# Nanobody design against a Conidiobolus coronatus crystallin-domain protein

The target is a beta/gamma crystallin 'Greek key' domain-containing protein from Conidiobolus coronatus.

Target sequence: MKFILILPTLITSLSSRHLERRADGDTLSLYEHSSYNGREWKFTPRIFCKTLDGDARNQASSAHWRVKAPRNFKVQFYTEDNCRGNMKEWPGDQRYEDQPSNFGADGINDVIKSFRLVQQD

Starting nanobody, numbered sequentially: QVQLQQSGGGLVQAGGSLRLSCAASGRIENIRAMGWFRQAPGKEREFVGGITASSGFITYADSVRGRFTISRDDAKATVYLQMNSLKPEDTAVYYCATDLRVRVGGRLVDEVIWGQGTQVTVSS

Modelled complex:
């Protein structure tokens, strides 16, 4: 009976934990207005550049994310496609309440065209 | 220069599995990440998943999380995409990609190099 309980389920569980986080672990939201107000556009943070080509393009005034990447990762926002142009960045593990609430103060309000999660060395 | 050679792909029934390979050659020391994108007819190319070169950190699109697995073989400079529990909506041309930092003249620029693409067709 105990052997059935430890059958490949353990191996599958280890593989799942190693390769997958919980569904709500890695998210990034852009907001139309400052202080996380207005329309919300949700993304999964990517290690390749995401060029915004929908409604969120040039519309973001604030952002919130939950990212569980290692400590030397950054979230970067860019003013041109393909992660080019002016850039502002925050630590991926920045405290949730300290994340950018006013892109106007950061000099990139309503001009964000791309973003990425990147490992810095 | 970096060159990418893809292999794998084909036709499979829903619920089946396929494994794609992408081998990098040339100046592979400039690679920051390798990954997979796909493009279905009439749709934009979308990110599937990727792995960083230095730490091996892996990310996936939500649509494939739990079904697709990325791994690498550093000795062969090759990245794999194991696709399980395939659905008809996974039908697309799959592209390998590398994210590079390269010097062009006196400037460092970011550049993405694409593989040739391979068709994956999932029948119901």
């Amino acid at each position: 009976m105990k052997f059935i309980l430890i059958l490949p389920t353990l191996i599958t569980s280890l593989s799942s934990r190693h390769l997958e986080r919980r569904a709500d672990g890695d998210t990034l939201s852009l907001y139309e207005h400052s202080s996380y107000n207005g329309r919300e556009w949700k993304f999964t943070p990517r290690i390749f550049c995401k060029t915004l080509d929908g409604d969120a393009r040039n519309q973001a005034s604030s952002a919130h994310w939950r990212v569980k990447a290692p400590r030397n990762f950054k979230v970067q926002f860019y003013t041109e496609d393909n992660c080019r142009g002016n850039m502002k960045e925050w630590p991926g593990d920045q405290r949730y309440e300290d994340q950018p609430s006013n892109f106007g103060a950061d000099g990139i309000n309503d001009v964000i065209k791309s973003f990425r999660l990147v490992q810095q060395d | 220069q970096v060159q990418l050679q893809q292999s794998g792909g084909g036709l499979v029934q829903a619920g089946g599995s396929l494994r794609l390979s992408c081998a990098a050659s040339g100046r592979i020391e400039n690679i920051r990440a390798m990954g997979w994108f796909r493009q279905a007819p009439g749709k934009e190319r979308e990110f599937v998943g990727g792995i960083t070169a230095s730490s091996g950190f892996i990310t996936y699109a939500d649509s494939v999380r739990g079904r697709f697995t990325i791994s690498r073989d550093d000795a062969k400079a090759t990245v794999y995409l194991q696709m399980n529990s395939l659905k008809p909506e996974d039908t697309a041309v799959y592209y390998c990609a590398t994210d590079l930092r390269v010097r062009v003249g006196g400037r460092l620029v970011d550049e993405v190099i694409w593989g040739q693409g391979t068709q994956v067709t999932v029948s119901s």

Every structure and binding outcome described here is computed, not measured.

## D99S and D110L

Together, these CDR3 changes are expected to hurt badly. In the parent, binder D99 rests against target F48, while binder D110 forms a salt bridge with target R116 and a backbone hydrogen bond to R84. The candidate has no reliable binding pose, and the two changes cannot be judged separately.

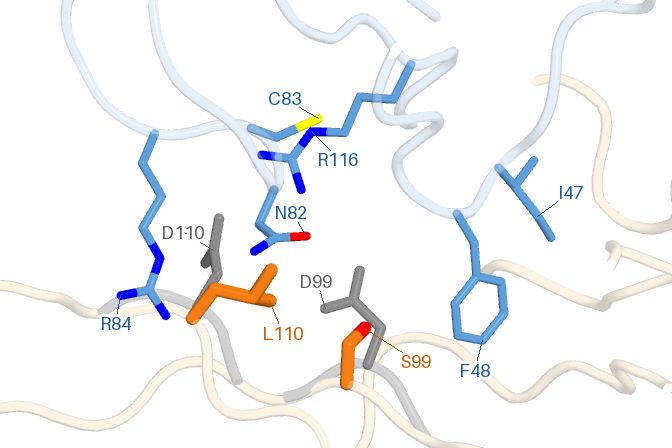
D99S and D110L are overlaid on the parent's pose near target F48, R84 and R116, with old side chains gray, new ones orange and target residues blue. These views use one predicted model apiece and draw its polar contacts as dashes; the text follows the consensus of the predictions, so the two can differ.

## I58T and T59I

This CDR2 pair is expected to help and is carried forward. Binder position 58 makes no lasting contact with either residue. T59 only grazes the target, whereas I59 packs against target D26, P45 and I47, suggesting that a larger nonpolar side chain suits this patch.

The pose also moves. Binder A33, F47 and V112 gain contact with target I47, T44 and F48, respectively, while binder D62 loses its hydrogen bond to T44.

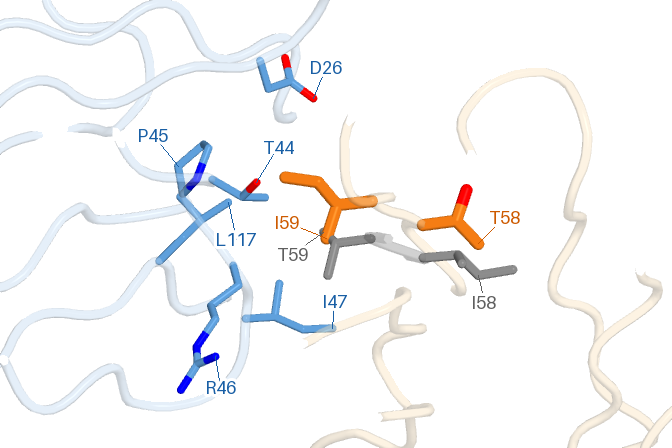
I58T and T59I are shown with target D26, P45 and I47.

## S54N and F57H

These CDR2 changes are expected to hurt. Binder N54 loses the hydrogen bond that serine makes to target Q119. Binder H57 keeps target F73 and reaches N72, but gives up the packing of phenylalanine against I47, A69 and P70. The smaller, more polar ring probably suits that nonpolar surface less well. New hydrogen bonds from binder S55 and D62 do not appear to compensate.

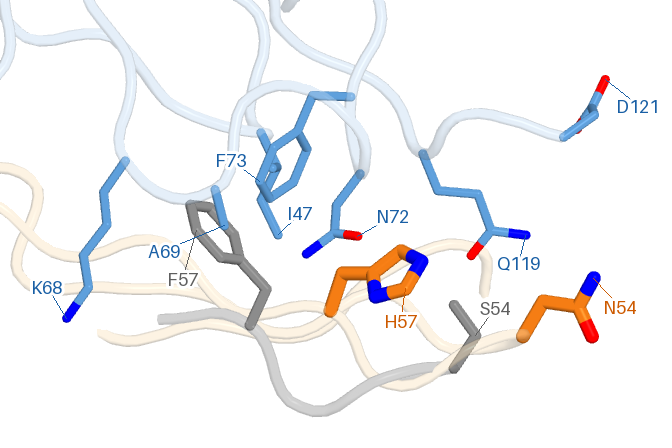
S54N and F57H are shown with target I47, A69, F73 and Q119.

## T52Y and I59M

Little net effect is expected from this pair, and the parent is retained. Binder Y52 preserves threonine's contacts with target I47 and F73, packs against Q119 and hydrogen-bonds to its backbone. Binder M59 extends isoleucine's contacts to target R46 and L117. However, binder F47 loses target T44 and F48, which may offset the gains.

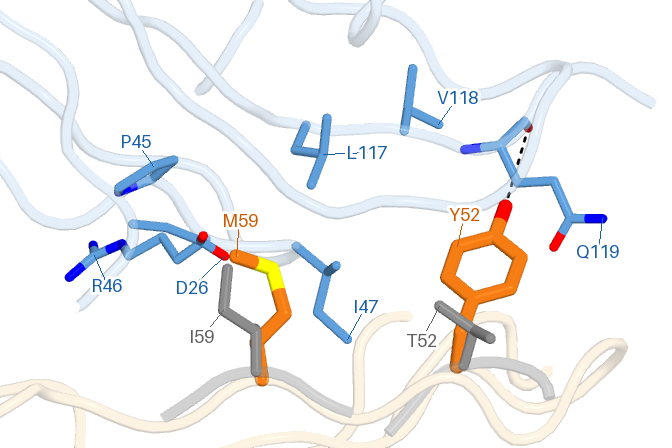
T52Y and I59M are shown with target P45, I47, L117 and Q119.

## G35E and F57G

The candidate with both changes is expected to hurt binding severely, and it yields no dependable pose. Glutamate adds bulk and charge where binder G35, in CDR1, just brushes target F48. Glycine at binder position 57 removes the ring that covers target I47, A69, P70 and F73. Either could be responsible.

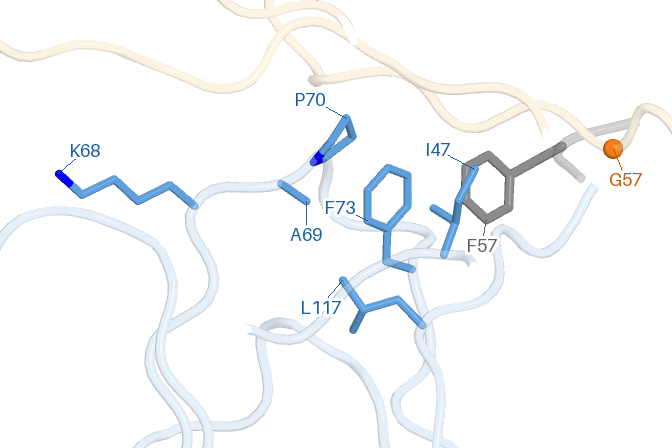
F57G is shown with target I47, A69, P70 and F73.

## R32W

This CDR1 change is expected to hurt greatly. Binder R32 lies near target R116, so removing its positive charge might relieve repulsion, yet tryptophan leaves the complex without a reliable pose. The parent's contacts do not explain the loss.

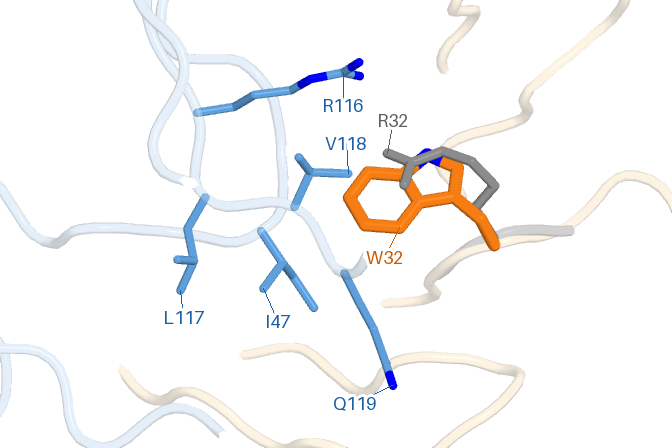
R32W is overlaid on the parent's pose near target R116 and Q119.

## A97R and D99I

Combined, these CDR3 changes are expected to hurt substantially. Binder A97 and D99 both touch target F48 in the parent, and no convincing pose remains after their replacement. Arginine may crowd the aromatic ring, although losing the aspartate could also matter.

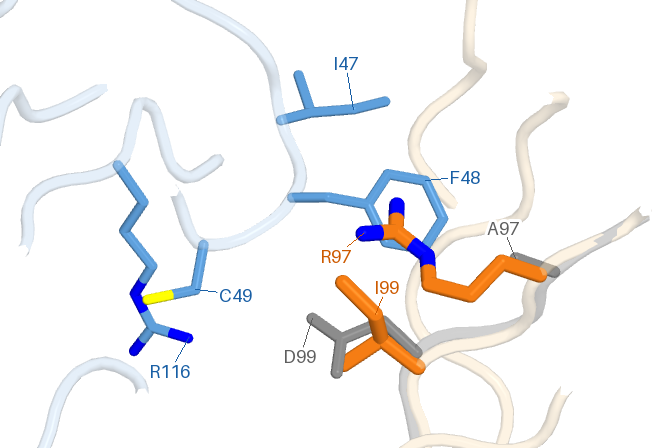
A97R and D99I are overlaid on the parent's pose near target F48 and R116.

## D110W

Tryptophan at this CDR3 position is expected to help, and the candidate becomes the parent. Binder D110's salt bridge to target R116 and backbone bond to R84 give way to a hydrogen bond with Y78 and packing against R116 and V118. The broad indole ring plausibly suits these strand residues by covering nonpolar surface while offering a hydrogen-bond donor.

Target R116 still has an acidic partner, because binder D99 now forms a salt bridge with it. Binder F47 loses contact with target F48.

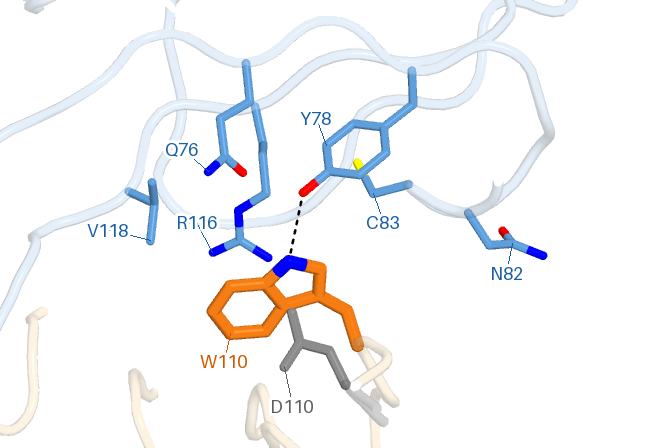
D110W is shown with target Y78, R116 and V118.

## A97F

On its own, A97F is expected to hurt badly. Binder A97 fits against target F48, but with phenylalanine the prediction finds no reliable arrangement. Together with the arginine candidate, this suggests that the site lacks room for a large side chain, even a nonpolar one.

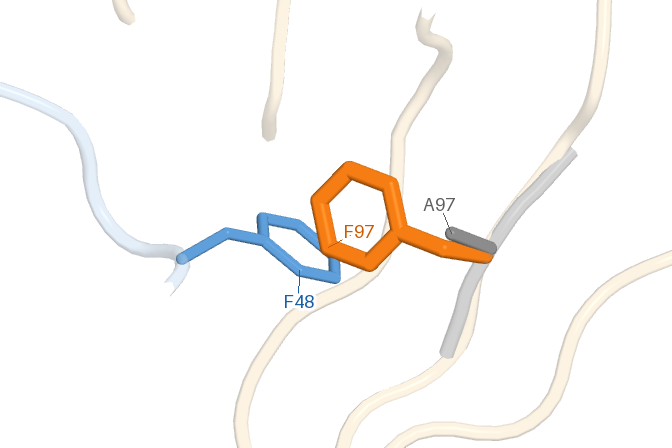
A97F is overlaid on the parent's pose beside target F48.

## G35I

This change is also expected to hurt severely. Binder G35 makes only glancing contact with target F48, and isoleucine gives no dependable pose. Since isoleucine is uncharged, bulk is the likelier problem: glycine may leave the space that F48 needs.

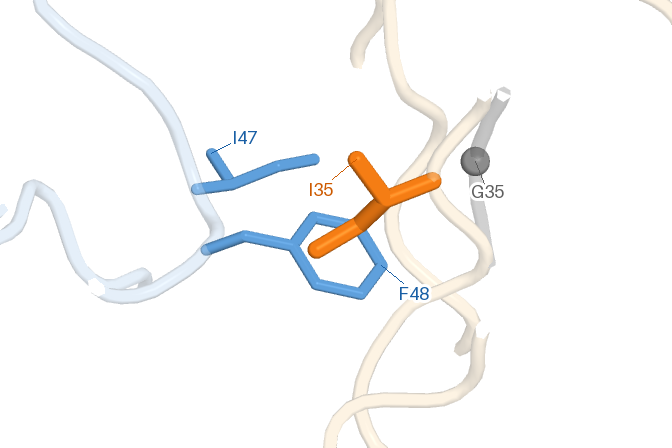
G35I is overlaid on the parent's pose near target I47 and F48.

## I59N

Asparagine here is expected to hurt considerably. It replaces the binder isoleucine that packs against target D26, P45 and I47, and the pose becomes unreliable. With methionine tolerated in an earlier pair and threonine making little contact, the position appears to prefer a sizeable hydrophobic side chain.

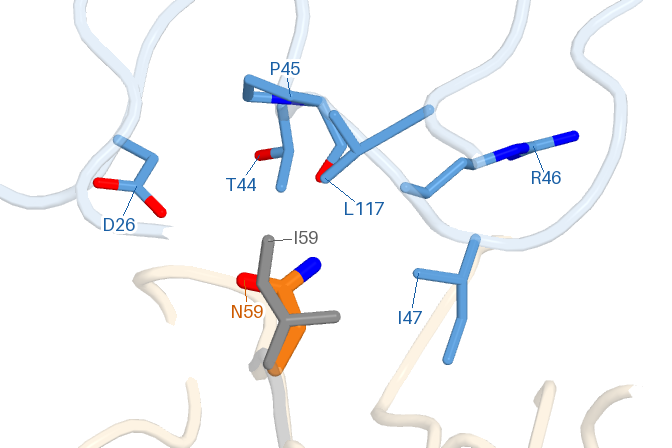
I59N is overlaid on the parent's pose near target D26, P45 and I47.

## G35D and G50A

Replacing both glycines is expected to hurt greatly, and no trustworthy pose emerges. In the parent, binder G35 and G50 lie at the edge of contact with target F48 and I47, respectively. The result fits limited space at position 35, so it says little about alanine at position 50.

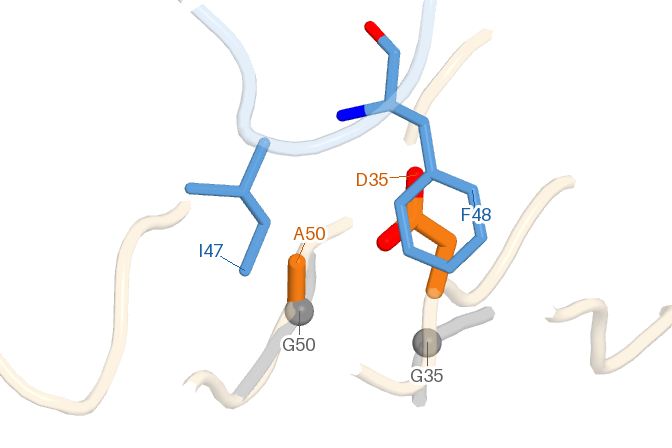
G35D and G50A are overlaid on the parent's pose near target I47 and F48.

## F57M and T98E

This pair is expected to hurt badly. Binder M57 retains target A69 and F73 but loses P70, perhaps because a flexible chain covers the patch less well than a flat ring. Binder position 98 only skims target F48, before and after. Elsewhere, binder S55 loses its hydrogen bond to target Q119, binder I59 leaves target D26 and I47, and binder R32 approaches the like-charged target R116.

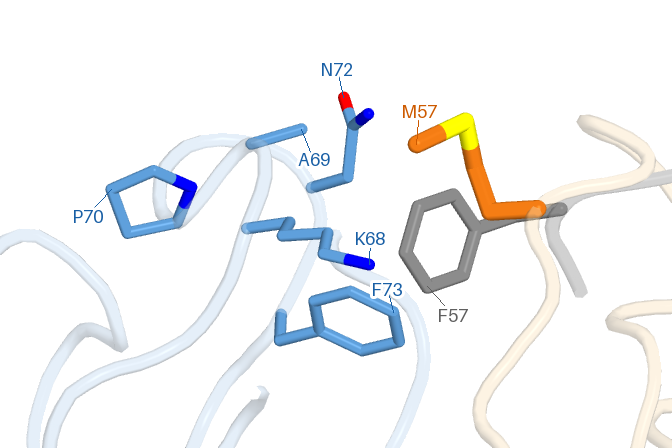
F57M is shown with target A69, P70 and F73.

## G50P and S55N

These CDR2 changes are expected to hurt heavily. Binder P50 packs against target I47 and F48, where glycine makes little contact, while binder N55 loses serine's hydrogen bond to target Q119. The pose shifts: binder F47 regains target F48, but binder A33 and I59 separate from target I47, and binder T52 stops packing against Q119. The added packing may come at the expense of neighboring contacts.

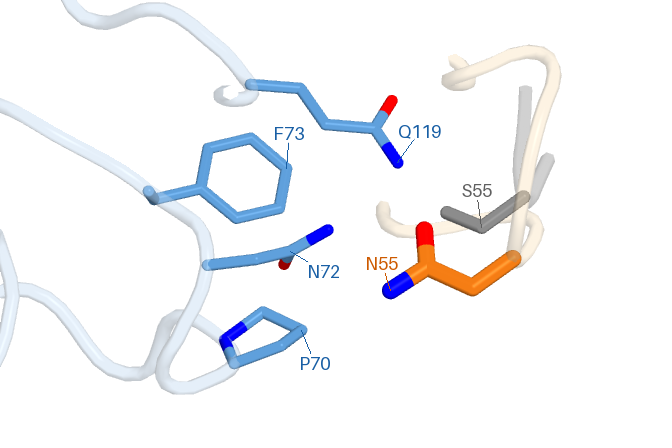
S55N is shown with target P70, N72 and Q119.

## E29D

This CDR1 change is expected to make little difference and is not kept. Neither acidic residue at binder position 29 contacts the target consistently, which fits the neutral outcome.

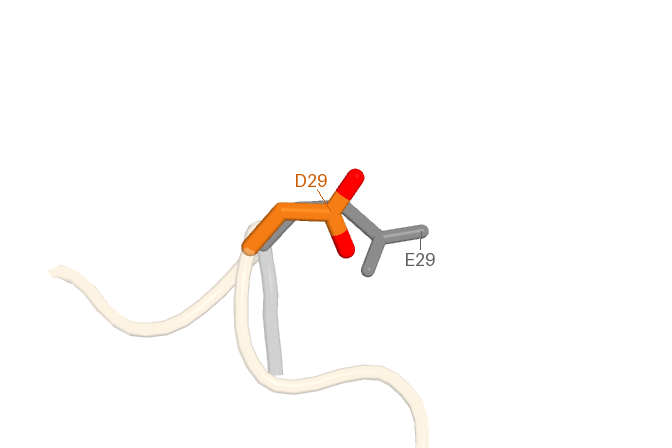
E29D is shown with no target residue close enough to draw.

## G50K and F57Y

Together, these changes are expected to hurt severely, leaving no credible pose. Lysine places a long, charged chain where binder G50 sits beside target I47. Tyrosine adds a hydroxyl to the binder ring that contacts target A69, P70 and F73. Crowding by lysine is plausible, but neither change is isolated.

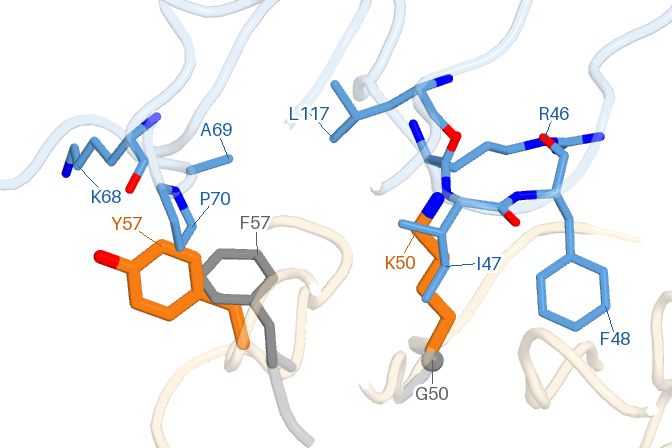
G50K and F57Y are overlaid on the parent's pose near target I47, A69 and P70.

## N30S and A33N

This CDR1 pair is expected to help and is carried forward. Binder position 30 has no persistent contact before or after. Binder N33 keeps alanine's packing against target I47, reaches F48 and hydrogen-bonds to the I47 backbone. A small amide may suit this site by satisfying a polar backbone group beside nonpolar side chains.

Binder R32 also gains a salt bridge with target D121, and binder F57 gains packing against target I47 and L117.

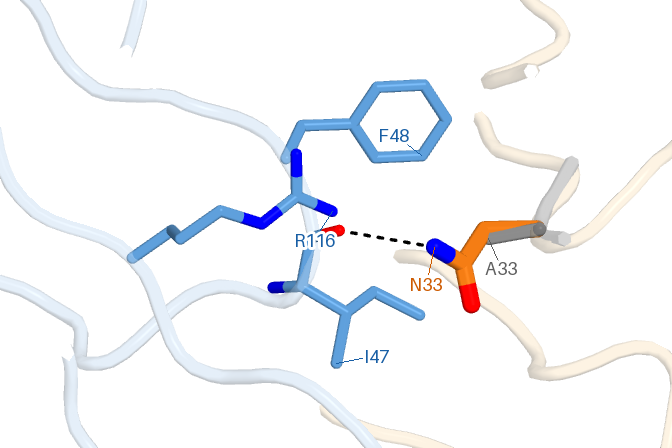
A33N is shown with target I47, F48 and R116.

## S54N and V109T

These changes are expected to leave binding about the same, so the parent stands. Binder N54 trades serine's hydrogen bond to target Q119 for packing, and binder T109 largely loses valine's contact with target R84. This tolerance hints that F57H drove the earlier loss alongside S54N, although the parents differ.

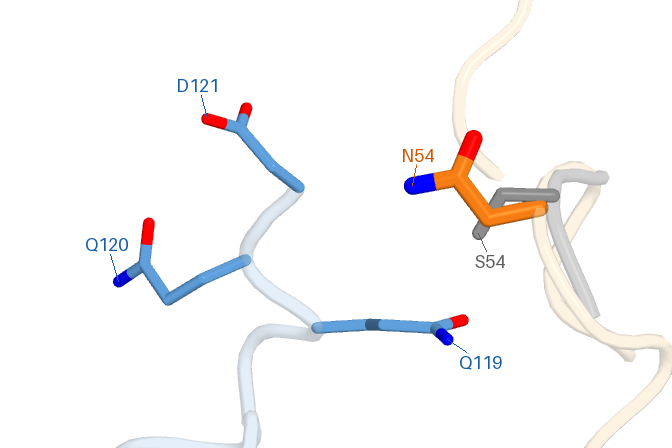
S54N is shown with target Q119, Q120 and D121.

## Final design

The best design carries N30S, A33N, I58T, T59I and D110W. It has a confidently modelled interface and is predicted to bind far better than the starting nanobody.

Final sequence: QVQLQQSGGGLVQAGGSLRLSCAASGRIESIRNMGWFRQAPGKEREFVGGITASSGFTIYADSVRGRFTISRDDAKATVYLQMNSLKPEDTAVYYCATDLRVRVGGRLVWEVIWGQGTQVTVSS

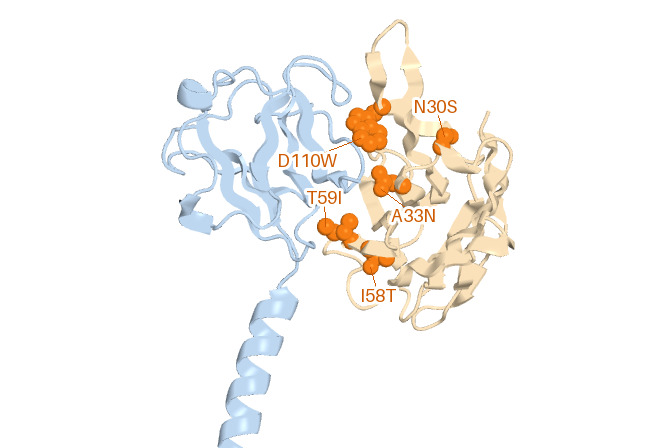
The final complex shows the target in pale blue, the binder in pale orange and side chains that differ from the start as orange spheres.

## What the predictions favor

The predicted interface centers on target I47 and F48. Around I47, the models favor phenylalanine at binder position 57, which also covers target A69, P70, F73 and L117, and a hydrophobic residue such as isoleucine at 59. Binder N33 adds a hydrogen bond to the I47 backbone, while binder F37, A97, D99 and V112 surround target F48.

On the target's C-terminal strand, the predictions favor tryptophan at binder position 110 against R116 and V118. The best design pairs binder D99 with target R116 and binder R32 with target D121. Binder T52, S54 and S55 hydrogen-bond to target Q119, with some apparent latitude at 52 and 54.

The models argue against bulk at binder positions 35 and 97, asparagine at 59 and tryptophan at 32. Replacing binder G50, F57 or D99 also looks risky, although that evidence comes only from paired changes.